Designing a minibinder against a bacterial STAS/SEC14 domain protein

The starting design is a 68-residue minibinder whose three helices all meet its target, a STAS/SEC14 domain-containing protein from bacterium 336/3. All structures and binding changes here are computed predictions, not measurements.

Target sequence: MNSENLYSNNSANISYLPEISTIYLEFIGKIENDDYKASYNKLLEFILAKDASAIITDQTKSKGGSMEARAWLVVNWLPEVKKELGDKKILVAGISEAKFGFKKFISQYIEQTVKKMTPFPIEVFENLQDAINWIQKNS

Starting design: MIDAAFAIFLIDLLVGVLKSEPKSKEEIIEQLEKLADYLEEAAKNNNDSSLEKAVFLAKKMAEIIKEQ

The predicted pose of the binder on its target:
């Protein structure tokens, strides 16, 4: 599958997968707060520039980020995304390796929260190919 | 209705908890509750339903982890 590199910093790479109109965000190592913020600001820029229909976030090589950065995402980034994207329907897939009963935890969380709040399909996969296959099936 | 922005946050939170360094269950719960408290205070100032949904998501994740 073809990919186009769009952006990199010390904690993240962003690529475009034109065959499935998808932005691929990969976090690597410990995610520094400034890198996290820059990556999500770039993600929004590229969703708009490419008119993307799907997003994959890959944290398999990540060692984690901070809850402070996540608070920034909600307080500062989400309002901008809502303003720019409105009601645009975008498929969102996460990639993370299983640990400590990962599948059961994910299923329970999705059942108790996501189904009550959104009809949009959201899925988490153990590898990139499964995420790509899911996007192709649901496009 | 959850929009694309919220789906992105939801996946980031969910996967981020699972990528944490070996931390105790109690430490993860504490961090989630602190996040929820911060967002709840921000929601009072903004009257934004997106912040209220984020508070719910963080609190629910902490609840599910407690039940594990």

Helix 1 lays hydrophobic side chains against the target's helices and strands, with polar contacts from binder Asp12 and Lys19. Helix 2 rests on target Met67, Ala71 and Val74, while helix 3 follows the target helix running from Phe105 to Met117. Each step makes substitutions in the working design, the best binder so far.

Step 1. Binder Ile2, in the opening loop, lies against target Thr118 and forms a backbone hydrogen bond to it. What does I2N do? Result: Predicted affinity is about the same, and the starting design stays. Asn2 only grazes target Gly86 and Lys88, while binder Asp3 gains contact with target Phe120, which may offset the loss.

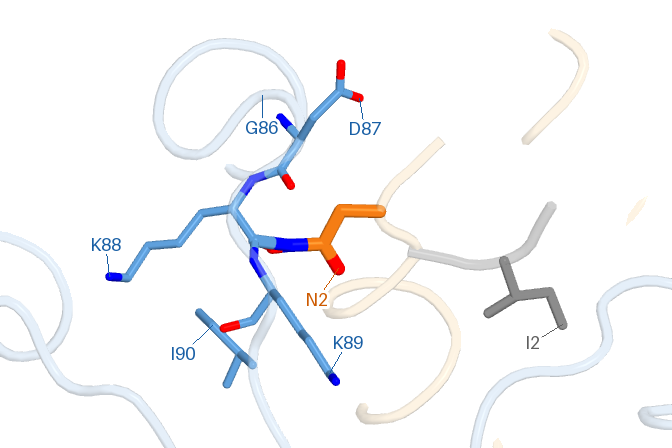
I2N near target Gly86, Lys88 and Ile90, with the old side chain overlaid in gray, the new one in orange and target residues in blue. Only one of the repeated predictions is pictured each time, with dashes for its possible hydrogen bonds; the discussion ignores those that don't recur across predictions.

Step 2. Binder Ile8 in helix 1 sits among target Tyr40, Ile55, Trp77 and Val92. In helix 2, Leu35 touches target Ala71 and Ala42 brushes target Val75. How does I8M/L35Y/A42S fare? Result: Predicted affinity decreases sharply, and the set is dropped. Met8 trades target Tyr40 for Leu43, Tyr35 adds target Met67 and a hydrogen bond to the Arg70 backbone, and Ser42 stays marginal. Flexible methionine or bulky tyrosine may fit poorly, but their effects cannot be separated.

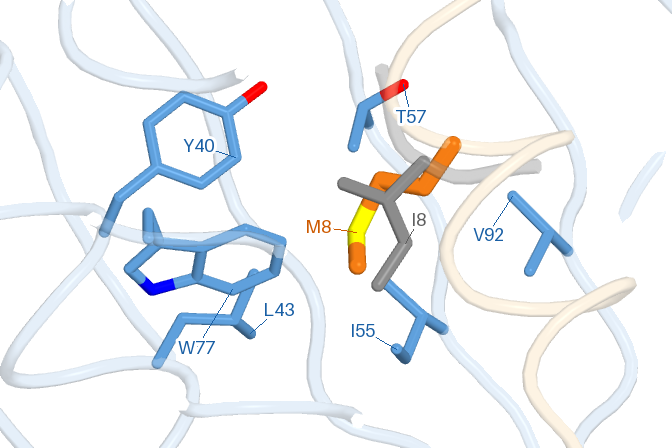
I8M among target Tyr40, Leu43, Ile55, Trp77 and Val92.

Step 3. Binder Met61 in helix 3 meets target Phe105 and Tyr109. What follows from M61L? Result: There is little change in predicted affinity, so methionine stays. Leu61 keeps only Tyr109, but helix 1 gains contacts with target Ile106 and Ile110, possibly in compensation.

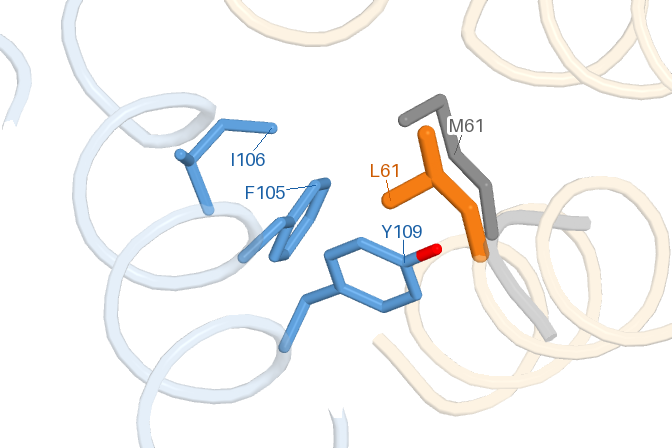
M61L beside target Phe105, Ile106 and Tyr109.

Step 4. Binder Val15 in helix 1 touches target Gln59, Ser96 and Val124. What happens with V15L? Result: Predicted affinity increases, and V15L enters the working design. Leu15 keeps Gln59 and Ser96 and exchanges Val124 for target Gly94 and Ile95. The longer side chain probably fills space over the strand, where glycine leaves room.

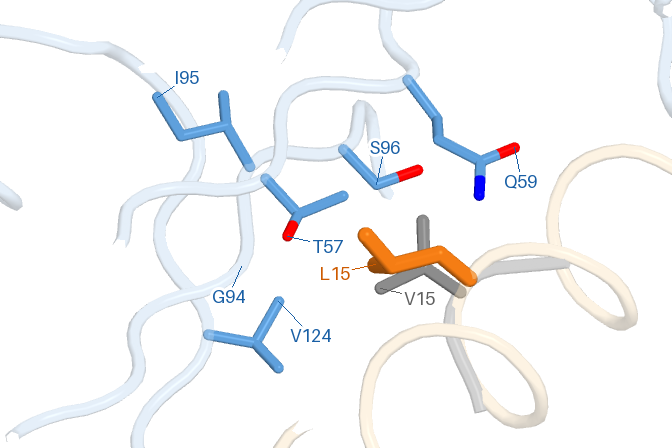
V15L with target Gln59, Gly94, Ile95, Ser96 and Val124.

Step 5. Binder Asn47, in the loop between helices 2 and 3, has no lasting contact with the target. Does N47P matter? Result: It increases predicted affinity and is carried forward. Pro47 also stays off the target, though nearby binder Ser49 gains a hydrogen bond to target Lys82. Proline may stiffen the loop and help position helix 3.

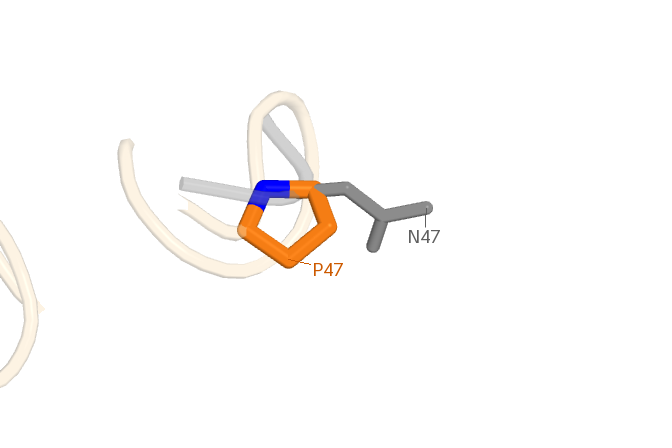
N47P, with no target residue close enough to be drawn.

Step 6. Binder Leu13 in helix 1 now lightly brushes target Met67, Arg70 and Tyr109. What is the effect of L13V? Result: A large decrease in predicted affinity leaves leucine in place. Val13 skims only Arg70. Such faint contacts hardly explain the size of the change; valine's lower helix propensity or poorer packing within the binder may contribute.

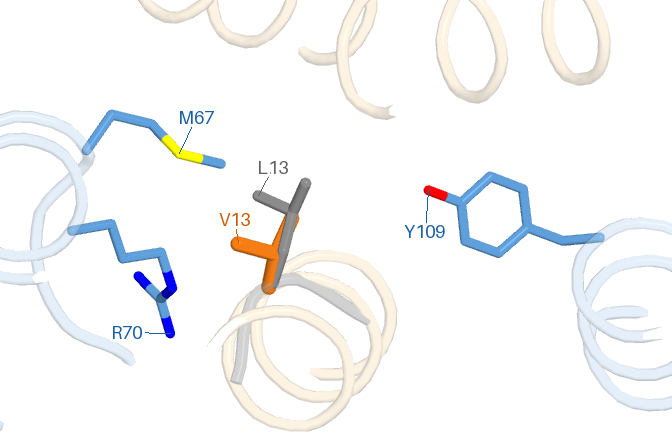
L13V near target Met67, Arg70 and Tyr109.

Step 7. Binder Lys19 in helix 1 hydrogen-bonds to the backbone of target Thr60 and Ser62 and forms a salt bridge with Glu97. In helix 3, Phe56 touches target Thr113 and Ile65 touches target Phe105. What comes of K19S/F56D/I65V? Result: Predicted affinity decreases, and none is kept. The binder shifts, with Ser19 touching only target Gln59, Asp56 losing steady contact, and Val65 moving to target Phe102 and Ile106. Losing lysine's polar bonds is one plausible cause.

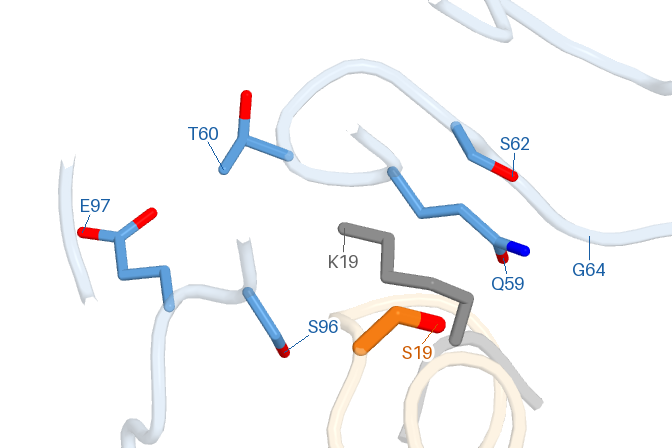
K19S with target Gln59, Thr60, Ser62 and Glu97.

Step 8. Binder Ile2 now rests on target Phe120. How does I2V compare? Result: Predicted affinity decreases, so isoleucine remains. Val2 keeps Phe120 and adds target Thr118, so the contacts do not account for the decline, particularly as asparagine is tolerated here in the starting design.

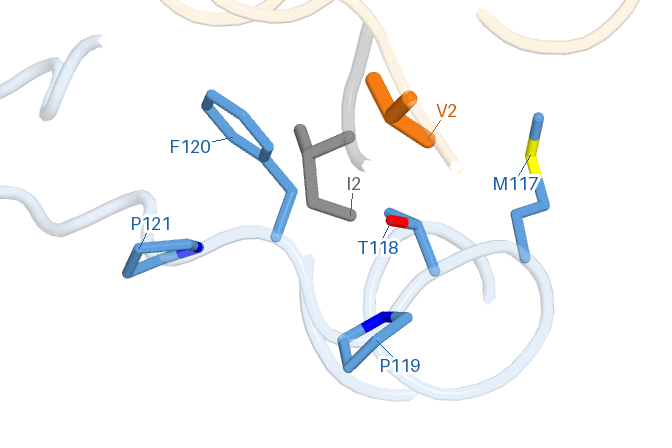
I2V beside target Met117, Thr118 and Phe120.

Step 9. Binder Lys19 reaches target Gln59, Thr60, Ser62 and Glu97. What does K19N do on its own? Result: The substitution decreases predicted affinity and is set aside. Asn19 touches Gln59 and hydrogen-bonds to target Ser96, but the backbone bonds and salt bridge are gone. Like serine, it probably lacks the length and positive charge that suit this loop.

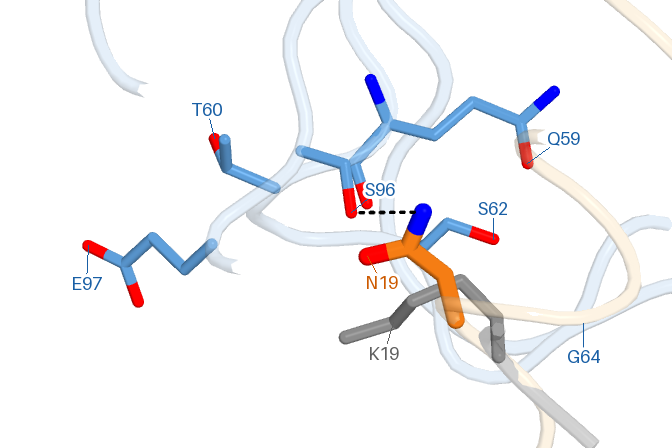
K19N with target Gln59, Ser62, Ser96 and Glu97.

Step 10. Binder Leu35 in helix 2 sits against target Ala71. What happens with L35F? Result: Predicted affinity decreases, and leucine is retained. Phe35 also reaches target Met67 and Arg70, while binder Gln31 loses its contact with Met67. An aromatic ring may crowd this surface, which would also fit the tyrosine in step 2.

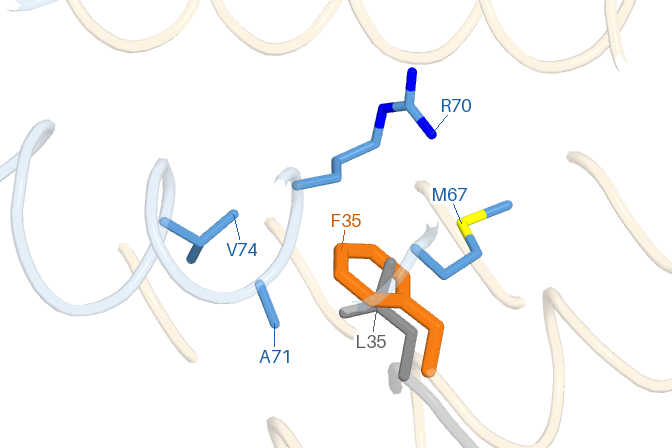
L35F against target Met67, Arg70, Ala71 and Val74.

Step 11. Binder Gln31 in helix 2 leans on target Met67. How does Q31D fare? Result: Glutamine stays, because predicted affinity decreases. Asp31 still touches Met67, but a short, charged side chain is probably a poorer partner for methionine and less favorable in a helix. The salt bridge from binder Lys19 to target Glu97 also disappears.

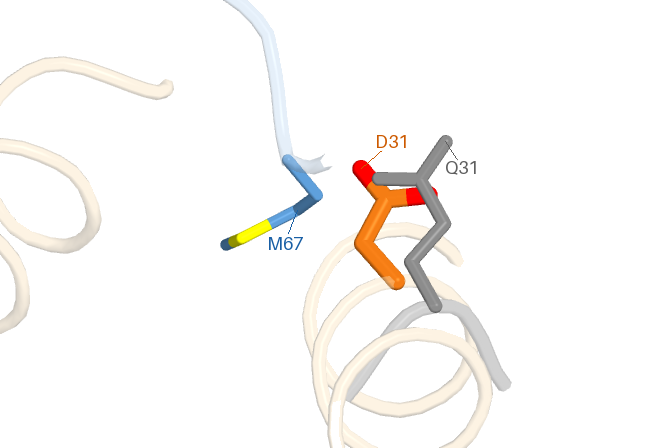
Q31D next to target Met67.

Step 12. In binder helix 1, Ala7 touches target Val92 and Ile122, and Leu14 meets target Phe105, Ile106 and Tyr109. Binder Phe56 lies on target Thr113. What does A7M/L14I/F56D bring? Result: Predicted affinity decreases steeply, and the working design is unchanged. Met7 adds target Thr118 and Phe120, Ile14 gives up both aromatic partners while gaining target Ile110, and Asp56 makes no stable contact. Lost hydrophobic packing may be responsible, though no single substitution can be blamed.

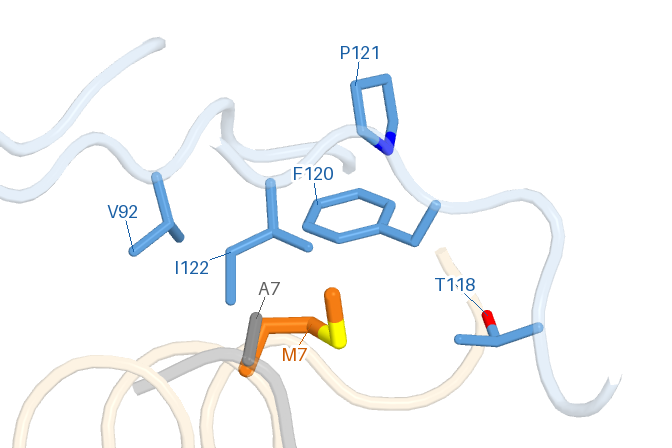
A7M among target Val92, Thr118, Phe120 and Ile122.

Step 13. Binder Leu39 in helix 2 contacts target Val74. What follows from L39R? Result: There is a large decrease in predicted affinity, and leucine is kept. Arg39 finds no steady partner on the target, and helix 3 loses contacts too. A charged side chain probably suits this nonpolar patch poorly.

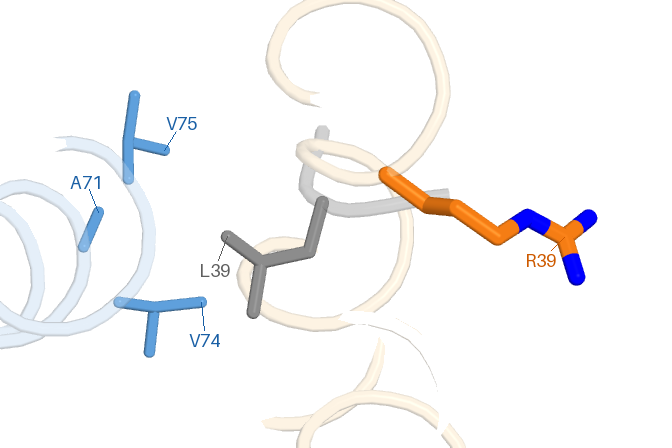
L39R near target Ala71, Val74 and Val75.

Step 14. Binder Ala5 in helix 1 touches target Leu78 and Val81. Binder Leu57 in helix 3 meets target Thr113 and has a backbone hydrogen bond to Tyr109, while the binder's terminal Gln68 hydrogen-bonds to target Gln108. What is the effect of A5G/L57F/Q68N? Result: Predicted affinity increases, and all three join the working design. Phe57 spreads across target Tyr109, Thr113, Val114 and Met117, Gly5 makes only glancing contact, and Asn68 keeps the Gln108 bond. Broader packing by the ring is a plausible reason, but it is not tested alone.

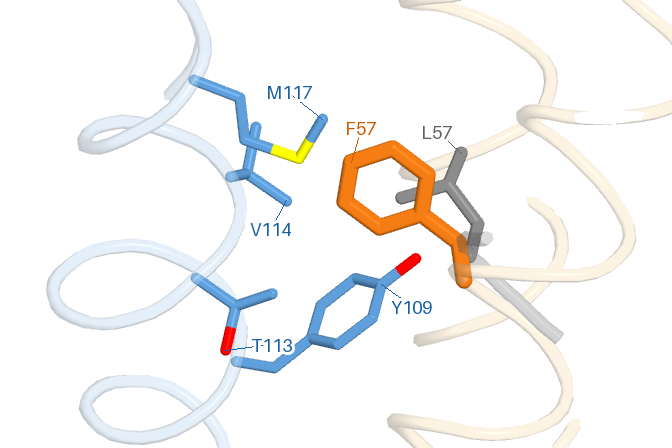
L57F against target Tyr109, Thr113, Val114 and Met117.

Step 15. Binder Ala4 in helix 1 rests on target Ile90. How does A4L compare? Result: Predicted affinity decreases, so alanine remains. Leu4 adds target Phe120, but binder Ala7 loses target Val92 and binder Lys19 loses its hydrogen bond to target Ser62. The added bulk may nudge helix 1 out of place.

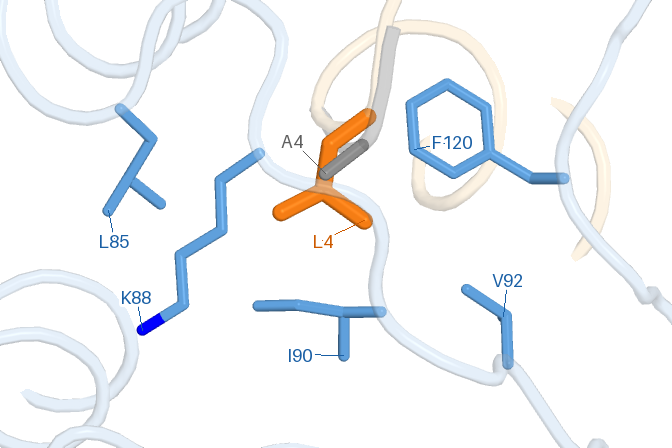
A4L near target Leu85, Ile90, Val92 and Phe120.

Step 16. Binder Ser50 in helix 3 now has no consistent target contact. What does S50E do? Result: It decreases predicted affinity and is not adopted. Glu50 only grazes target Lys82, forming no salt bridge despite the opposite charges. The contacts offer no clear cause.

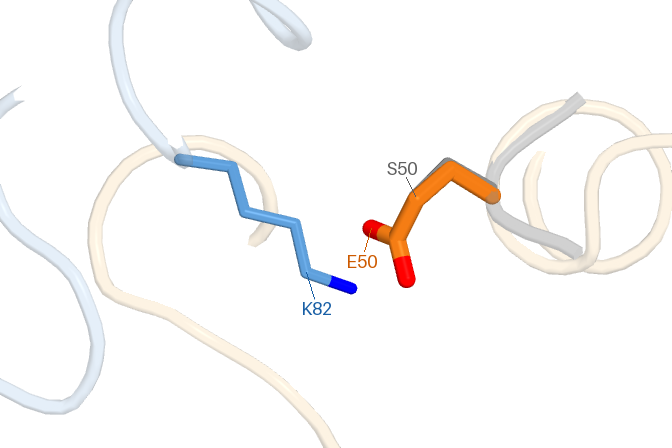
S50E near target Lys82.

The best design comes from step 14 and carries A5G/V15L/N47P/L57F/Q68N. Its predicted affinity is far above that of the starting design, and its interface is modelled with confidence.

Final design: MIDAGFAIFLIDLLLGVLKSEPKSKEEIIEQLEKLADYLEEAAKNNPDSSLEKAVFFAKKMAEIIKEN

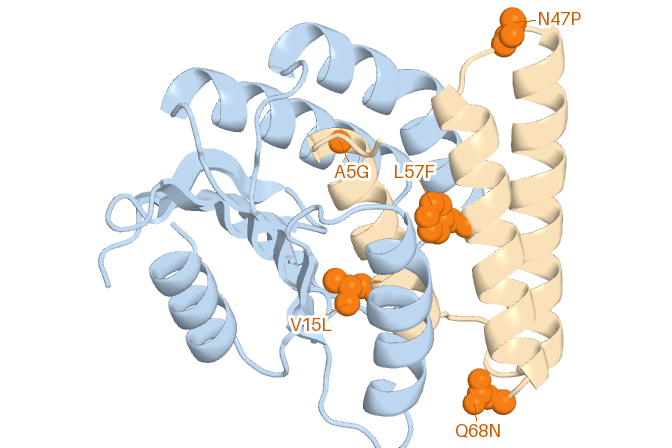
The final complex, with the target in pale blue, the binder in pale orange and the side chains that differ from the start as orange spheres.

What does this target want from a binder? The predictions favor a largely hydrophobic helix 1, with Ile8, Phe9, Ile11, Leu14 and Leu18 against the target and leucine at positions 13 and 15. Its polar contacts come from Asp12, never varied here, which bonds to target Tyr36, Tyr40, Gln59 and Arg70, and from the long, positive Lys19, which reaches the target's loop backbone and Glu97.

Elsewhere in the binder, they favor leucines at 35 and 39 facing target Ala71 and Val74, proline in the loop at 47, and, alongside Gly5 and Asn68, an aromatic Phe57 on the patch from target Tyr109 to Met117. They disfavor extra bulk at binder positions 4 and 35, valine at 2 and 13, short neutral residues at 19, arginine at 39, and acidic residues at 31 and 50. A side chain that touches more of the target does not necessarily raise predicted affinity.